Client: The site on this DUF1232 domain-containing protein from Flexivirga mixes acidic side chains with nonpolar patches and some arginines. How does a 90-residue helical minibinder cover the greasy parts without burying charges unpaired?

Target sequence: MGDAIEGIGLARLLASASFRRSREVAAQLAGDAAGLRQLLADVERKVFAVGSLTSSPRGVHVDIAGAMVEAHLEELTEPGLTAERRAVLTSDPRPRVVIAALHYLVTERDVVPDWLPTGHLDDLLVLQWASDVARGDLPLV

Starting binder: MMTRKEKIRELRKFMREAFKEFYKTVRKESPDNAKAEMIVMMMFGEKQSKLSEIADKNLDDEKLEKLKEKIKKLLEEVLRYFRRNFLRRQ

Computed backbone of the complex, before any changes:
């Protein structure tokens, strides 16, 4: 059940130093409303610059992940939020996984031109995995 | 008259807002049932992806408004399915 997503390629991406770094950043961002707003702005900039992200069948996962982070952000900024509720929101692994995937998407890791056919495939695969985990399909509750 | 890029941006914004409201509703109504939440969100995402593929090919003003309406109708259909199949009758 843990590796329902096919391919050793995805497992290698998830174990990569780049994605590990994104998970570390996501842990810091989970309670950082200003940082999350910046992340969402960076995602919009990336989507605008790389038109093929939205034209592929997997491009919808960018919008899904963005909406999940926006919902998380709205809860973090709700008037009257208690310290206890904030701690629960910040420790929730589901938004953290999605935040990590979005950070991975917007992080420049090489100089390969974005217009090449496979230049962003690994980003979209990681994002699909994060959406599945956040929805409860895969281990990493 | 909007450019093609502006129409695509508007459609994406509309879809994201619709999905955000849908997600918040499902999460609020089923806070202790992650599996039902997941199934419903997968259903919506798969159907919305198909509509996005159609929009990518030939998006004019009339098609943009029709797609927005189809997205709203899809959201209503999936939400009805969720409420019928995954909520308790209490």
């Amino acid at each position: 059940m843990g590796d329902a997503i096919e391919g050793i390629g995805l497992a290698r991406l998830l174990a990569s130093a780049s994605f590990r770094r994104s998970r570390e950043v996501a842990a810091q961002l989970a309670g950082d409303a200003a940082g999350l707003r910046q992340l969402l702005a960076d995602v919009e900039r990336k989507v605008f610059a790389v038109g093929s992200l939205t034209s592929s069948p997997r491009g919808v996962h960018v919008d899904i992940a963005g909406a999940m982070v926006e919902a998380h952000l709205e809860e973090l900024t709700e008037p009257g939020l208690t310290a206890e509720r904030r701690a629960v929101l910040t420790s929730d692994p589901r938004p953290r996984v999605v935040i990590a995937a979005l950070h991975y998407l917007v992080t420049e890791r090489d100089v390969v031109p974005d217009w090449l056919p496979t230049g962003h495939l690994d980003d979209l695969l990681v994002l699909q995995w994060a959406s599945d985990v956040a929805r409860g399909d895969l281990p990493l509750v | 008259m909007m450019t093609r890029k502006e129409k695509i941006r508007e459609l994406r914004k509309f879809m994201r807002e619709a999905f955000k409201e849908f997600y918040k509703t499902v999460r609020k109504e089923s806070p202790d049932n992650a599996k039902a939440e997941m199934i419903v969100m997968m259903m919506f995402g798969e159907k919305q992806s198909k509509l996005s593929e159609i929009a990518d090919k030939n998006l004019d003003d009339e098609k943009l408004e029709k797609l927005k309406e189809k997205i709203k109708k899809l959201l209503e259909e999936v939400l009805r399915y969720f409420r019928r199949n995954f909520l308790r009758r209490q």

Consultant: Each candidate poses that question against the incumbent, the best design so far. All structures and outcomes here come from prediction, and none is a laboratory measurement.

Client: Take R12L/E17D. In the binder's first helix, Arg12 forms salt bridges with target Glu44 and Asp63 and touches Val47, while Glu17 sits near target Glu70.

Consultant: The pair is predicted to weaken binding, and no reliable pose emerges. Leucine cannot pair with acids and aspartate keeps the negative charge, so lost salt bridges are a plausible cause.

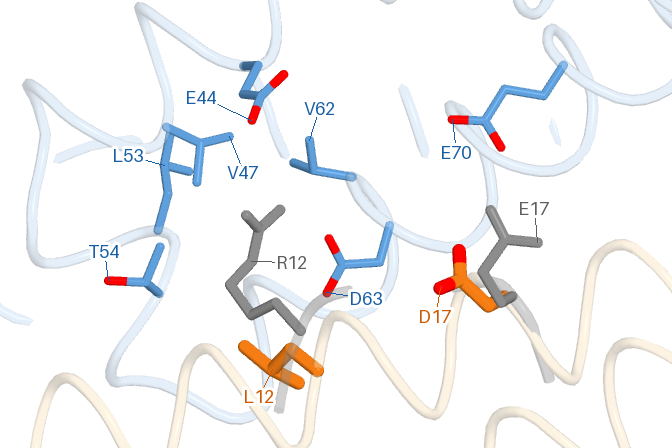
R12L/E17D near target Glu44, Val47, Asp63 and Glu70, with old side chains gray, new ones orange and target residues blue. In every panel, a dashed line is a polar contact in that particular model; the description keeps to bonds found in a majority of the models.

Client: What about M42I/S49A in the second helix? Met42 grazes target Arg135, and Ser49 grazes target Pro57.

Consultant: Predicted binding stays about level. The pose shifts, with Ile42 against target Ser131 and Ala49 brushing Val60 and His61. Trading marginal contacts seems to matter little.

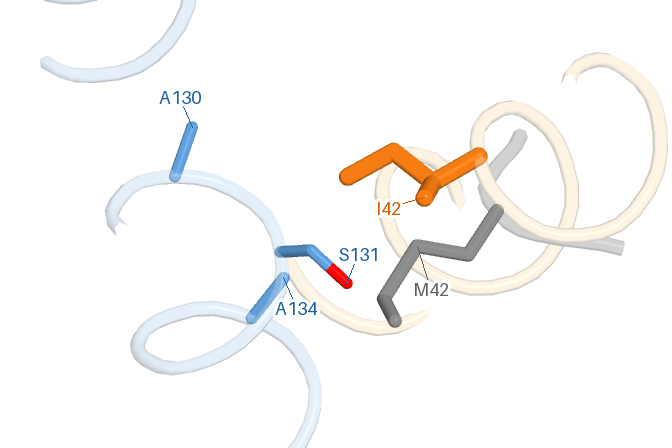
M42I near target Ala130, Ser131 and Ala134, with the old binder laid onto the new pose.

Client: And R12E/R16T? Both arginines pair with target Glu44 and Asp63.

Consultant: This is predicted to impair binding severely, leaving the placement uncertain. Removing both cations and adding an acid beside the target's acids probably creates repulsion, though the changes cannot be judged separately.

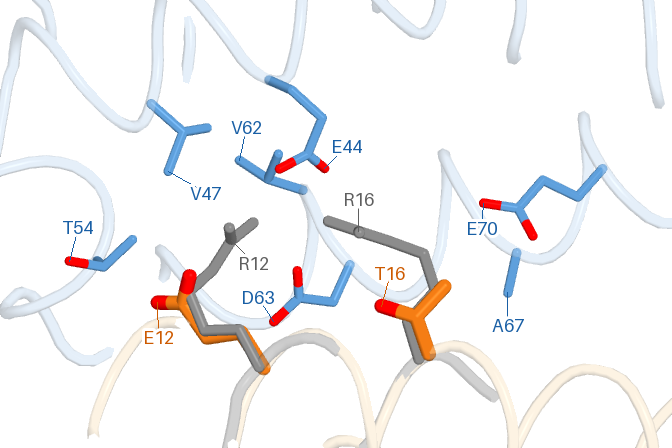
R12E/R16T laid onto the earlier pose, near target Glu44, Val47, Asp63 and Ala67.

Client: E17K reverses the charge sitting near target Glu70.

Consultant: It makes no appreciable difference to predicted binding. Lys17 finds no lasting partner, although binder Met41 now meets target Met68. The original repulsion is probably mild.

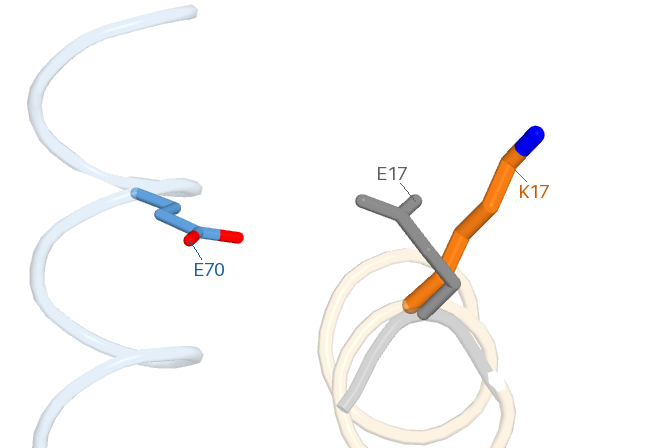
E17K beside target Glu70.

Client: How does R9A/R27N fare? In the first helix, Arg9 rests on target Phe48 and Arg27 pairs with target Glu75.

Consultant: The pair is predicted to impair binding, with no dependable pose. Both replacements are short and neutral, so either lost contact could be responsible.

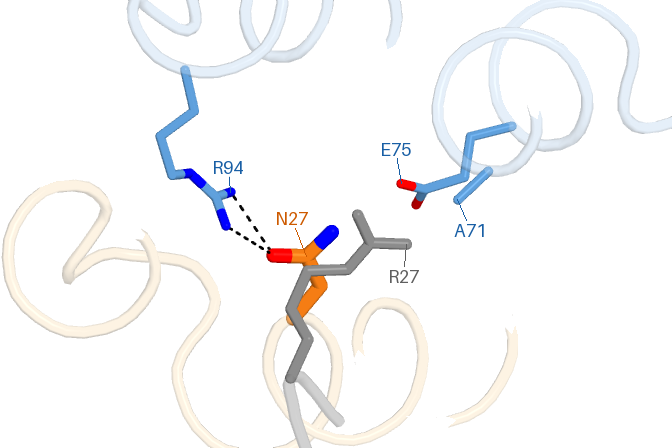
R27N, from R9A/R27N, near target Ala71, Glu75 and Arg94.

Client: And R27N alone, at that salt bridge to target Glu75?

Consultant: It is predicted to weaken binding greatly, again without a trustworthy pose. Asparagine lacks arginine's reach and charge, suggesting that Arg27 secures this end of the helix. The contacts do not explain why the double change fares less badly.

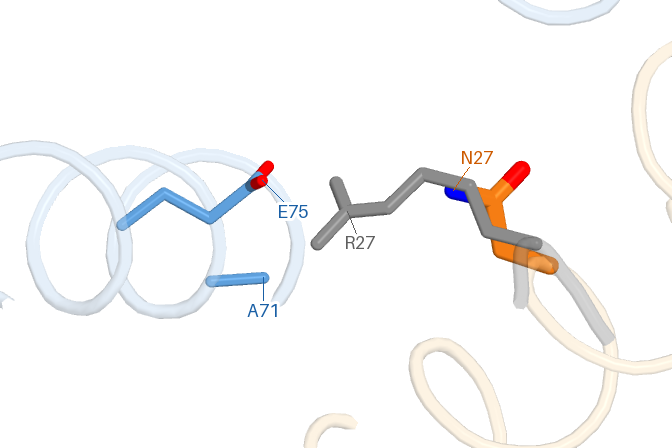
R27N near target Ala71 and Glu75.

Client: Consider E37L/D56E. In the second helix, Glu37 pairs with target Arg94, and Asp56 skims target Ser55.

Consultant: Binding is predicted to be much the same. In a shifted pose, Leu37 only brushes Arg94 and Glu56 has no regular partner. That salt bridge appears dispensable, perhaps because water competes for it.

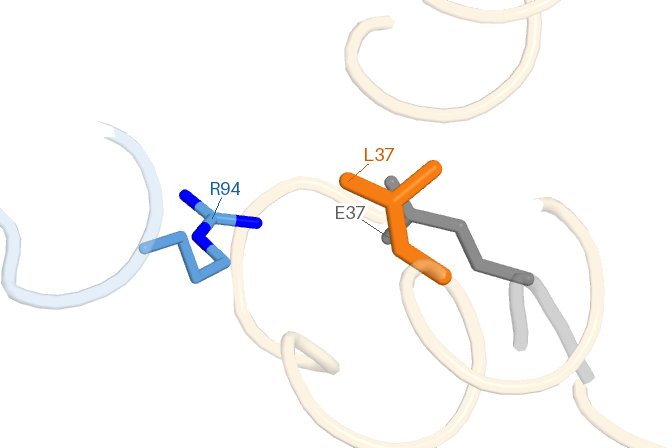
E37L beside target Arg94.

Client: What does Y23K do? Tyr23, in the first helix, lies against target Met68 and Ala71.

Consultant: It is predicted to impair binding sharply, and the binder has no convincing placement. A flexible, charged lysine probably covers this nonpolar patch poorly compared with a broad ring.

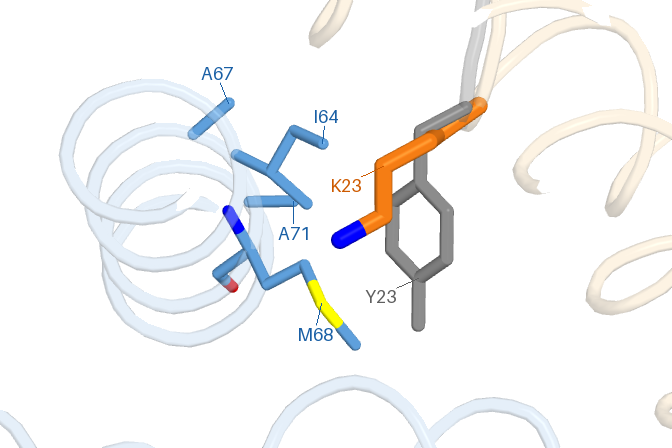
Y23K laid onto the earlier pose, near target Ile64, Ala67, Met68 and Ala71.

Client: Then R16I, where the arginine bridges to target Glu44 and Asp63.

Consultant: This is predicted to strengthen binding greatly, and it becomes the incumbent. Ile16 nestles against target Asp63 and Ala67. The pose shifts, adding packing of binder Ile8 on target Phe48, Arg12 on Glu44, and Met41 on Met68. With Arg12 still serving both acids, a compact nonpolar neighbor may let the helix seat better.

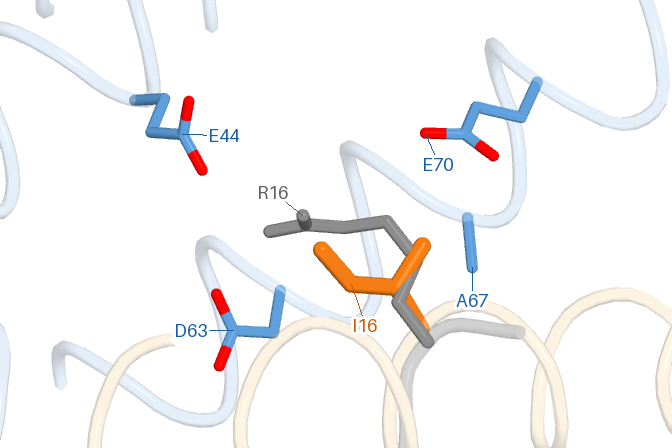
R16I among target Glu44, Asp63, Ala67 and Glu70.

Client: On that background, R9Y/R12Q? Arg9 now pairs with target Glu44 and touches Phe48. Arg12 pairs with Glu44 and Asp63 and also contacts Val47 and Phe48.

Consultant: The changes are predicted to weaken binding substantially, and no clear pose results. Both replacements can form hydrogen bonds, but neither balances the acids' charge, which is the likely problem.

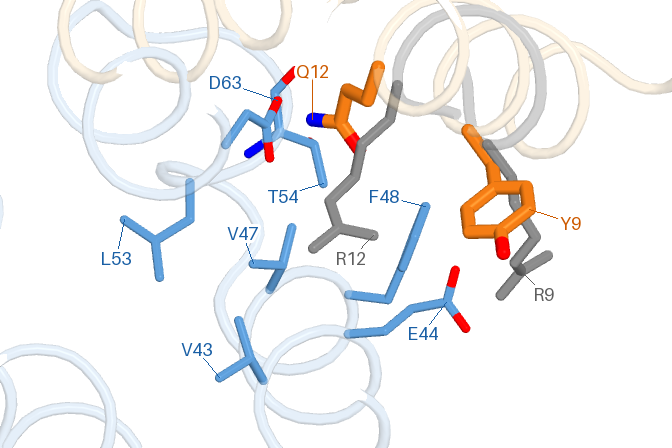
R9Y/R12Q laid onto the earlier pose, near target Glu44, Val47, Phe48 and Asp63.

Client: What of R12N/M41V? Arg12 holds those same acids, and Met41, in the second helix, contacts target Met68 and Leu125.

Consultant: Together they are predicted to impair binding heavily, with the pose unresolved. Asparagine gives up charge and valine gives up reach. Every candidate replacing Arg12 so far loses ground, which suggests it matters, though each carries a second change.

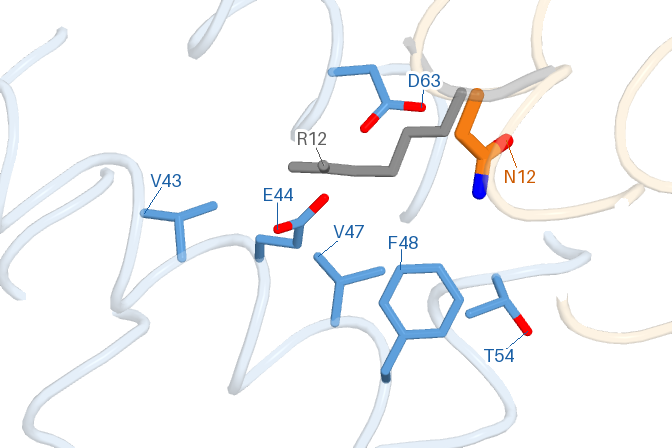
R12N laid onto the earlier pose, near target Glu44, Val47, Phe48 and Asp63.

Client: And R9I/S52T? Arg9 contacts target Glu44 and Phe48, while Ser52, in the second helix, has no consistent partner.

Consultant: This one is predicted to weaken binding. Thr52 reaches target Pro57 and Arg58, but Ile9 holds nothing steadily. The pose moves: binder Lys5 and Ile8 leave target Phe48, and Arg12 hydrogen-bonds to the backbone of target Leu53 and Gly59. The new contacts apparently fail to repay the lost grip around Glu44 and Phe48.

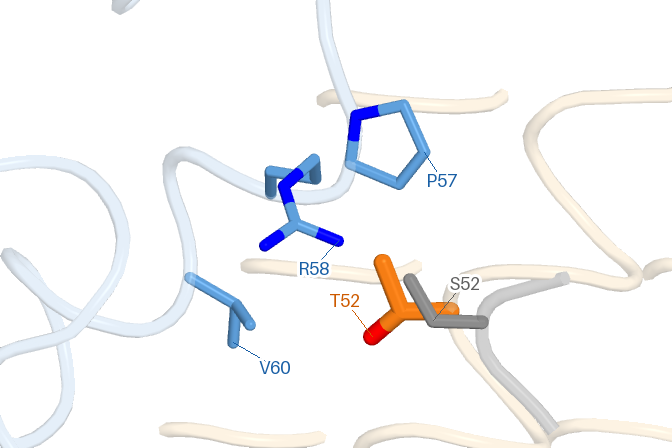
S52T near target Pro57, Arg58 and Val60, with the old binder laid onto the new pose.

Client: R9K/K20R swaps cations in the first helix. Arg9 has those same partners, while Lys20 pairs with target Glu74 and lies along Glu70 and Ala71.

Consultant: The swap is predicted to impair binding markedly, and no credible pose remains. Charge is conserved, so shape or hydrogen-bonding geometry probably matters at one or both positions.

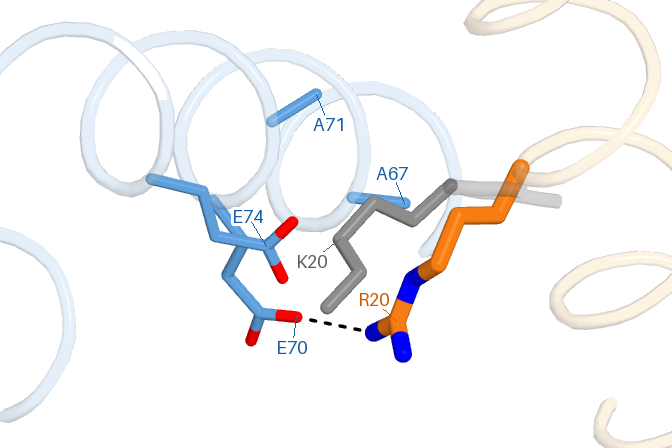
K20R near target Ala67, Glu70, Ala71 and Glu74.

Client: How about I8H/S49K? Ile8, in the first helix, touches target Phe48 and Thr54, and Ser49 touches target Pro57.

Consultant: The prediction is essentially unchanged. His8 hydrogen-bonds to target Ser55, and Lys49 stretches across Pro57, Val60 and His61. These contacts may simply offset those lost.

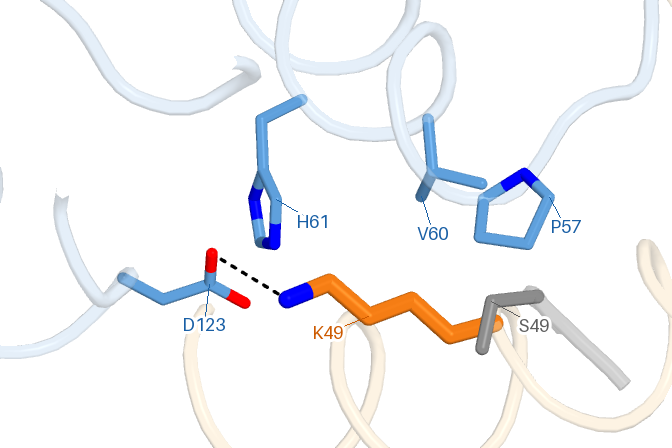
S49K near target Pro57, Val60 and His61.

Client: Take M15R/N85K. Met15, in the first helix, just reaches target Asp63. Asn85, in the third, has no stable target contact.

Consultant: The pair is predicted to improve binding and becomes the incumbent, retaining Ile16. Arg15 forms a salt bridge with Asp63, while Lys85 stays unengaged. That bridge is the likelier explanation, although neither change is isolated.

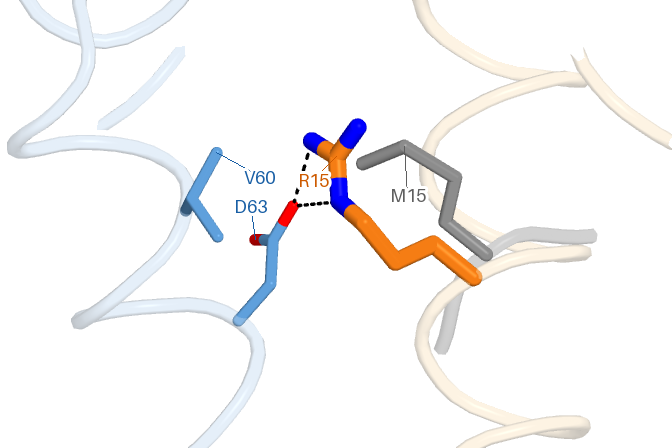
M15R beside target Val60 and Asp63.

Client: What about F19Y/D60S? Phe19, in the first helix, sits on target Ile64 and Ala67. The binder's loop residue Asp60 has no steady partner.

Consultant: These changes are predicted to strengthen binding, and both are carried forward. Tyr19 keeps the same partners and Ser60 remains free. Binder Arg15 gains target Val60, Met41 gains Ile64, and Glu17 is no longer close to Glu70. Subtle reseating may help, but the contacts do not reveal which change causes it.

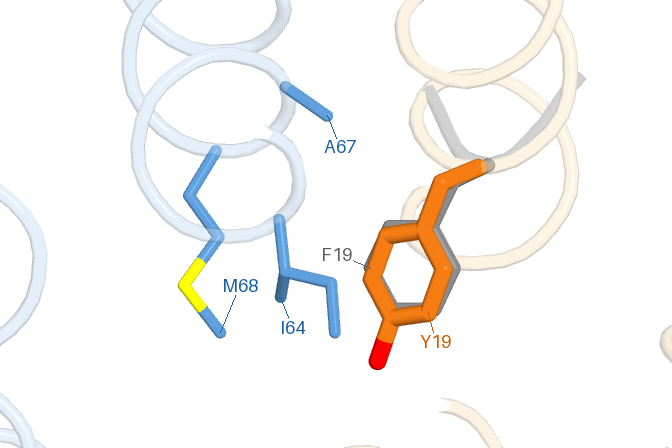
F19Y near target Ile64, Ala67 and Met68.

Client: And I8V/P31H? Ile8 rests on target Phe48, and the backbone of loop residue Pro31 hydrogen-bonds to target Arg94.

Consultant: The combination is predicted to impair binding. Val8 touches target Thr54 instead, and His31 loses the bond. Binder Lys5 also leaves target Phe48, and Tyr19 trades Ala67 for Val60 and Asp63. A shorter side chain and a less rigid loop could each loosen the fit.

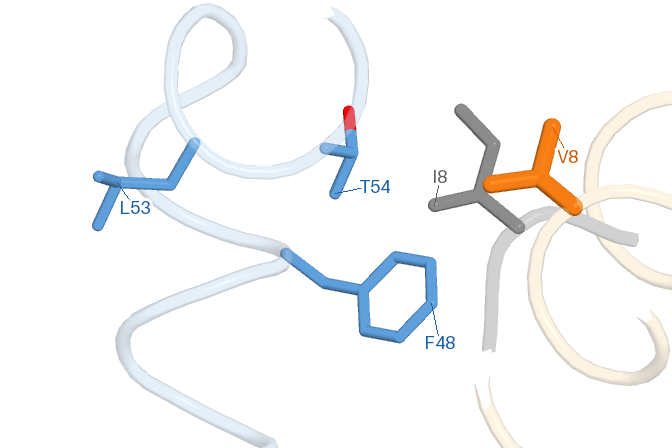
I8V near target Phe48, Leu53 and Thr54.

Client: Consider Y19F/M38E. Tyr19 covers target Ile64 and Ala67, and Met38, in the second helix, leans on target Arg135.

Consultant: This is predicted to weaken binding considerably. Glu38 touches Arg135 without forming a salt bridge. In a shifted pose, Phe19 contacts target Val60, Asp63 and Ile64, while binder Met41 loses Ile64. Disturbed nonpolar packing may be the cost.

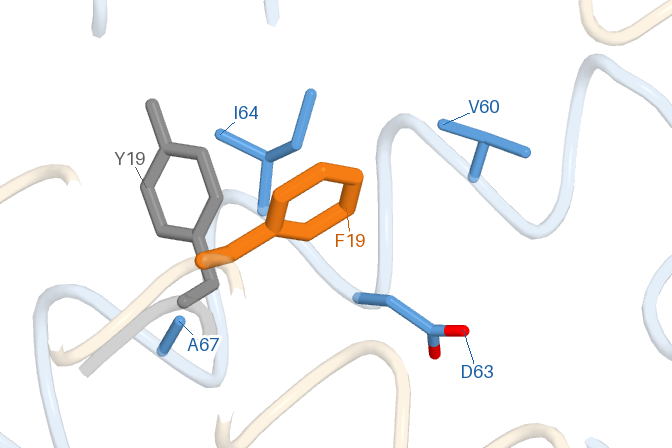
Y19F near target Val60, Asp63, Ile64 and Ala67.

Client: And R15K/Y19F? Arg15 touches target Val60 and pairs with Asp63, while Tyr19 lies on Ile64 and Ala67.

Consultant: They are predicted to impair binding greatly. Lys15 keeps the salt bridge but loses Val60, and Phe19 spreads onto Val60 and Asp63. The pose shifts, taking binder Met41 and Phe44 off target Ile64. Both candidates restoring Phe19 lose packing there, hinting that tyrosine helps hold the alignment, though neither isolates it.

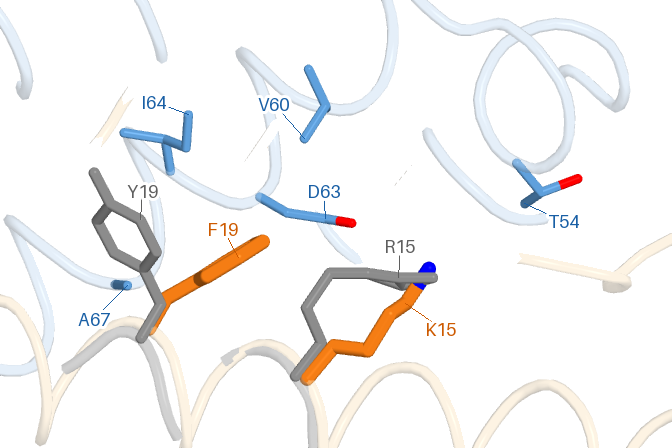
R15K/Y19F near target Val60, Asp63, Ile64 and Ala67.

Client: Which design comes out best?

Consultant: The one carrying M15R/R16I/F19Y/D60S/N85K. It is predicted to improve binding greatly over the start, with a confidently modelled interface.

Final binder: MMTRKEKIRELRKFRIEAYKEFYKTVRKESPDNAKAEMIVMMMFGEKQSKLSEIADKNLSDEKLEKLKEKIKKLLEEVLRYFRRKFLRRQ

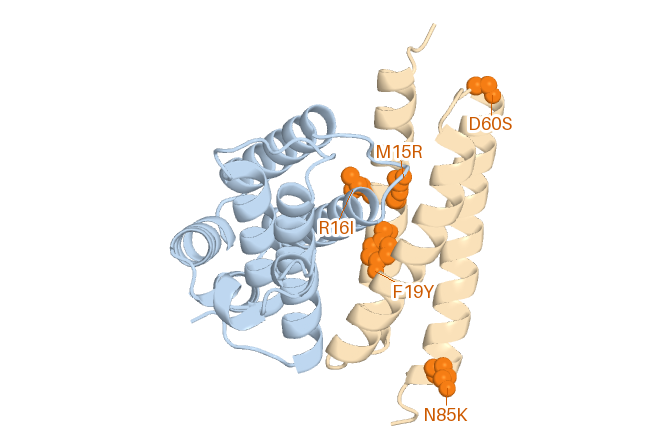
The final complex, with the target pale blue, the binder pale orange and side chains that differ from the start as orange spheres.

Client: So what does this target want from a binder?

Consultant: The predictions favor a first helix with cations flanking a nonpolar center. Binder Arg9, Arg12 and Arg15 serve target Glu44 and Asp63, with Arg9 and Ile8 also covering Phe48. At the other end, binder Lys20 and Lys24 meet target Glu74, and Arg27 pairs with Asp92 in the final model.

Between them, the predictions favor isoleucine at binder position 16 and aromatic rings at 19 and 23, preferably tyrosines, over target Ile64, Ala67, Met68 and Ala71. Met41 and Phe44 add packing on target Ile64 from the second helix. Binder positions 17, 37, 42 and 49 appear more tolerant.

The clearest single changes to avoid are lysine at 23 and asparagine at 27. Paired changes also argue against neutral or acidic residues at 12, and against assuming lysine and arginine are interchangeable. Even on this acidic surface, the largest predicted step forward trades Arg16's salt bridges for nonpolar packing.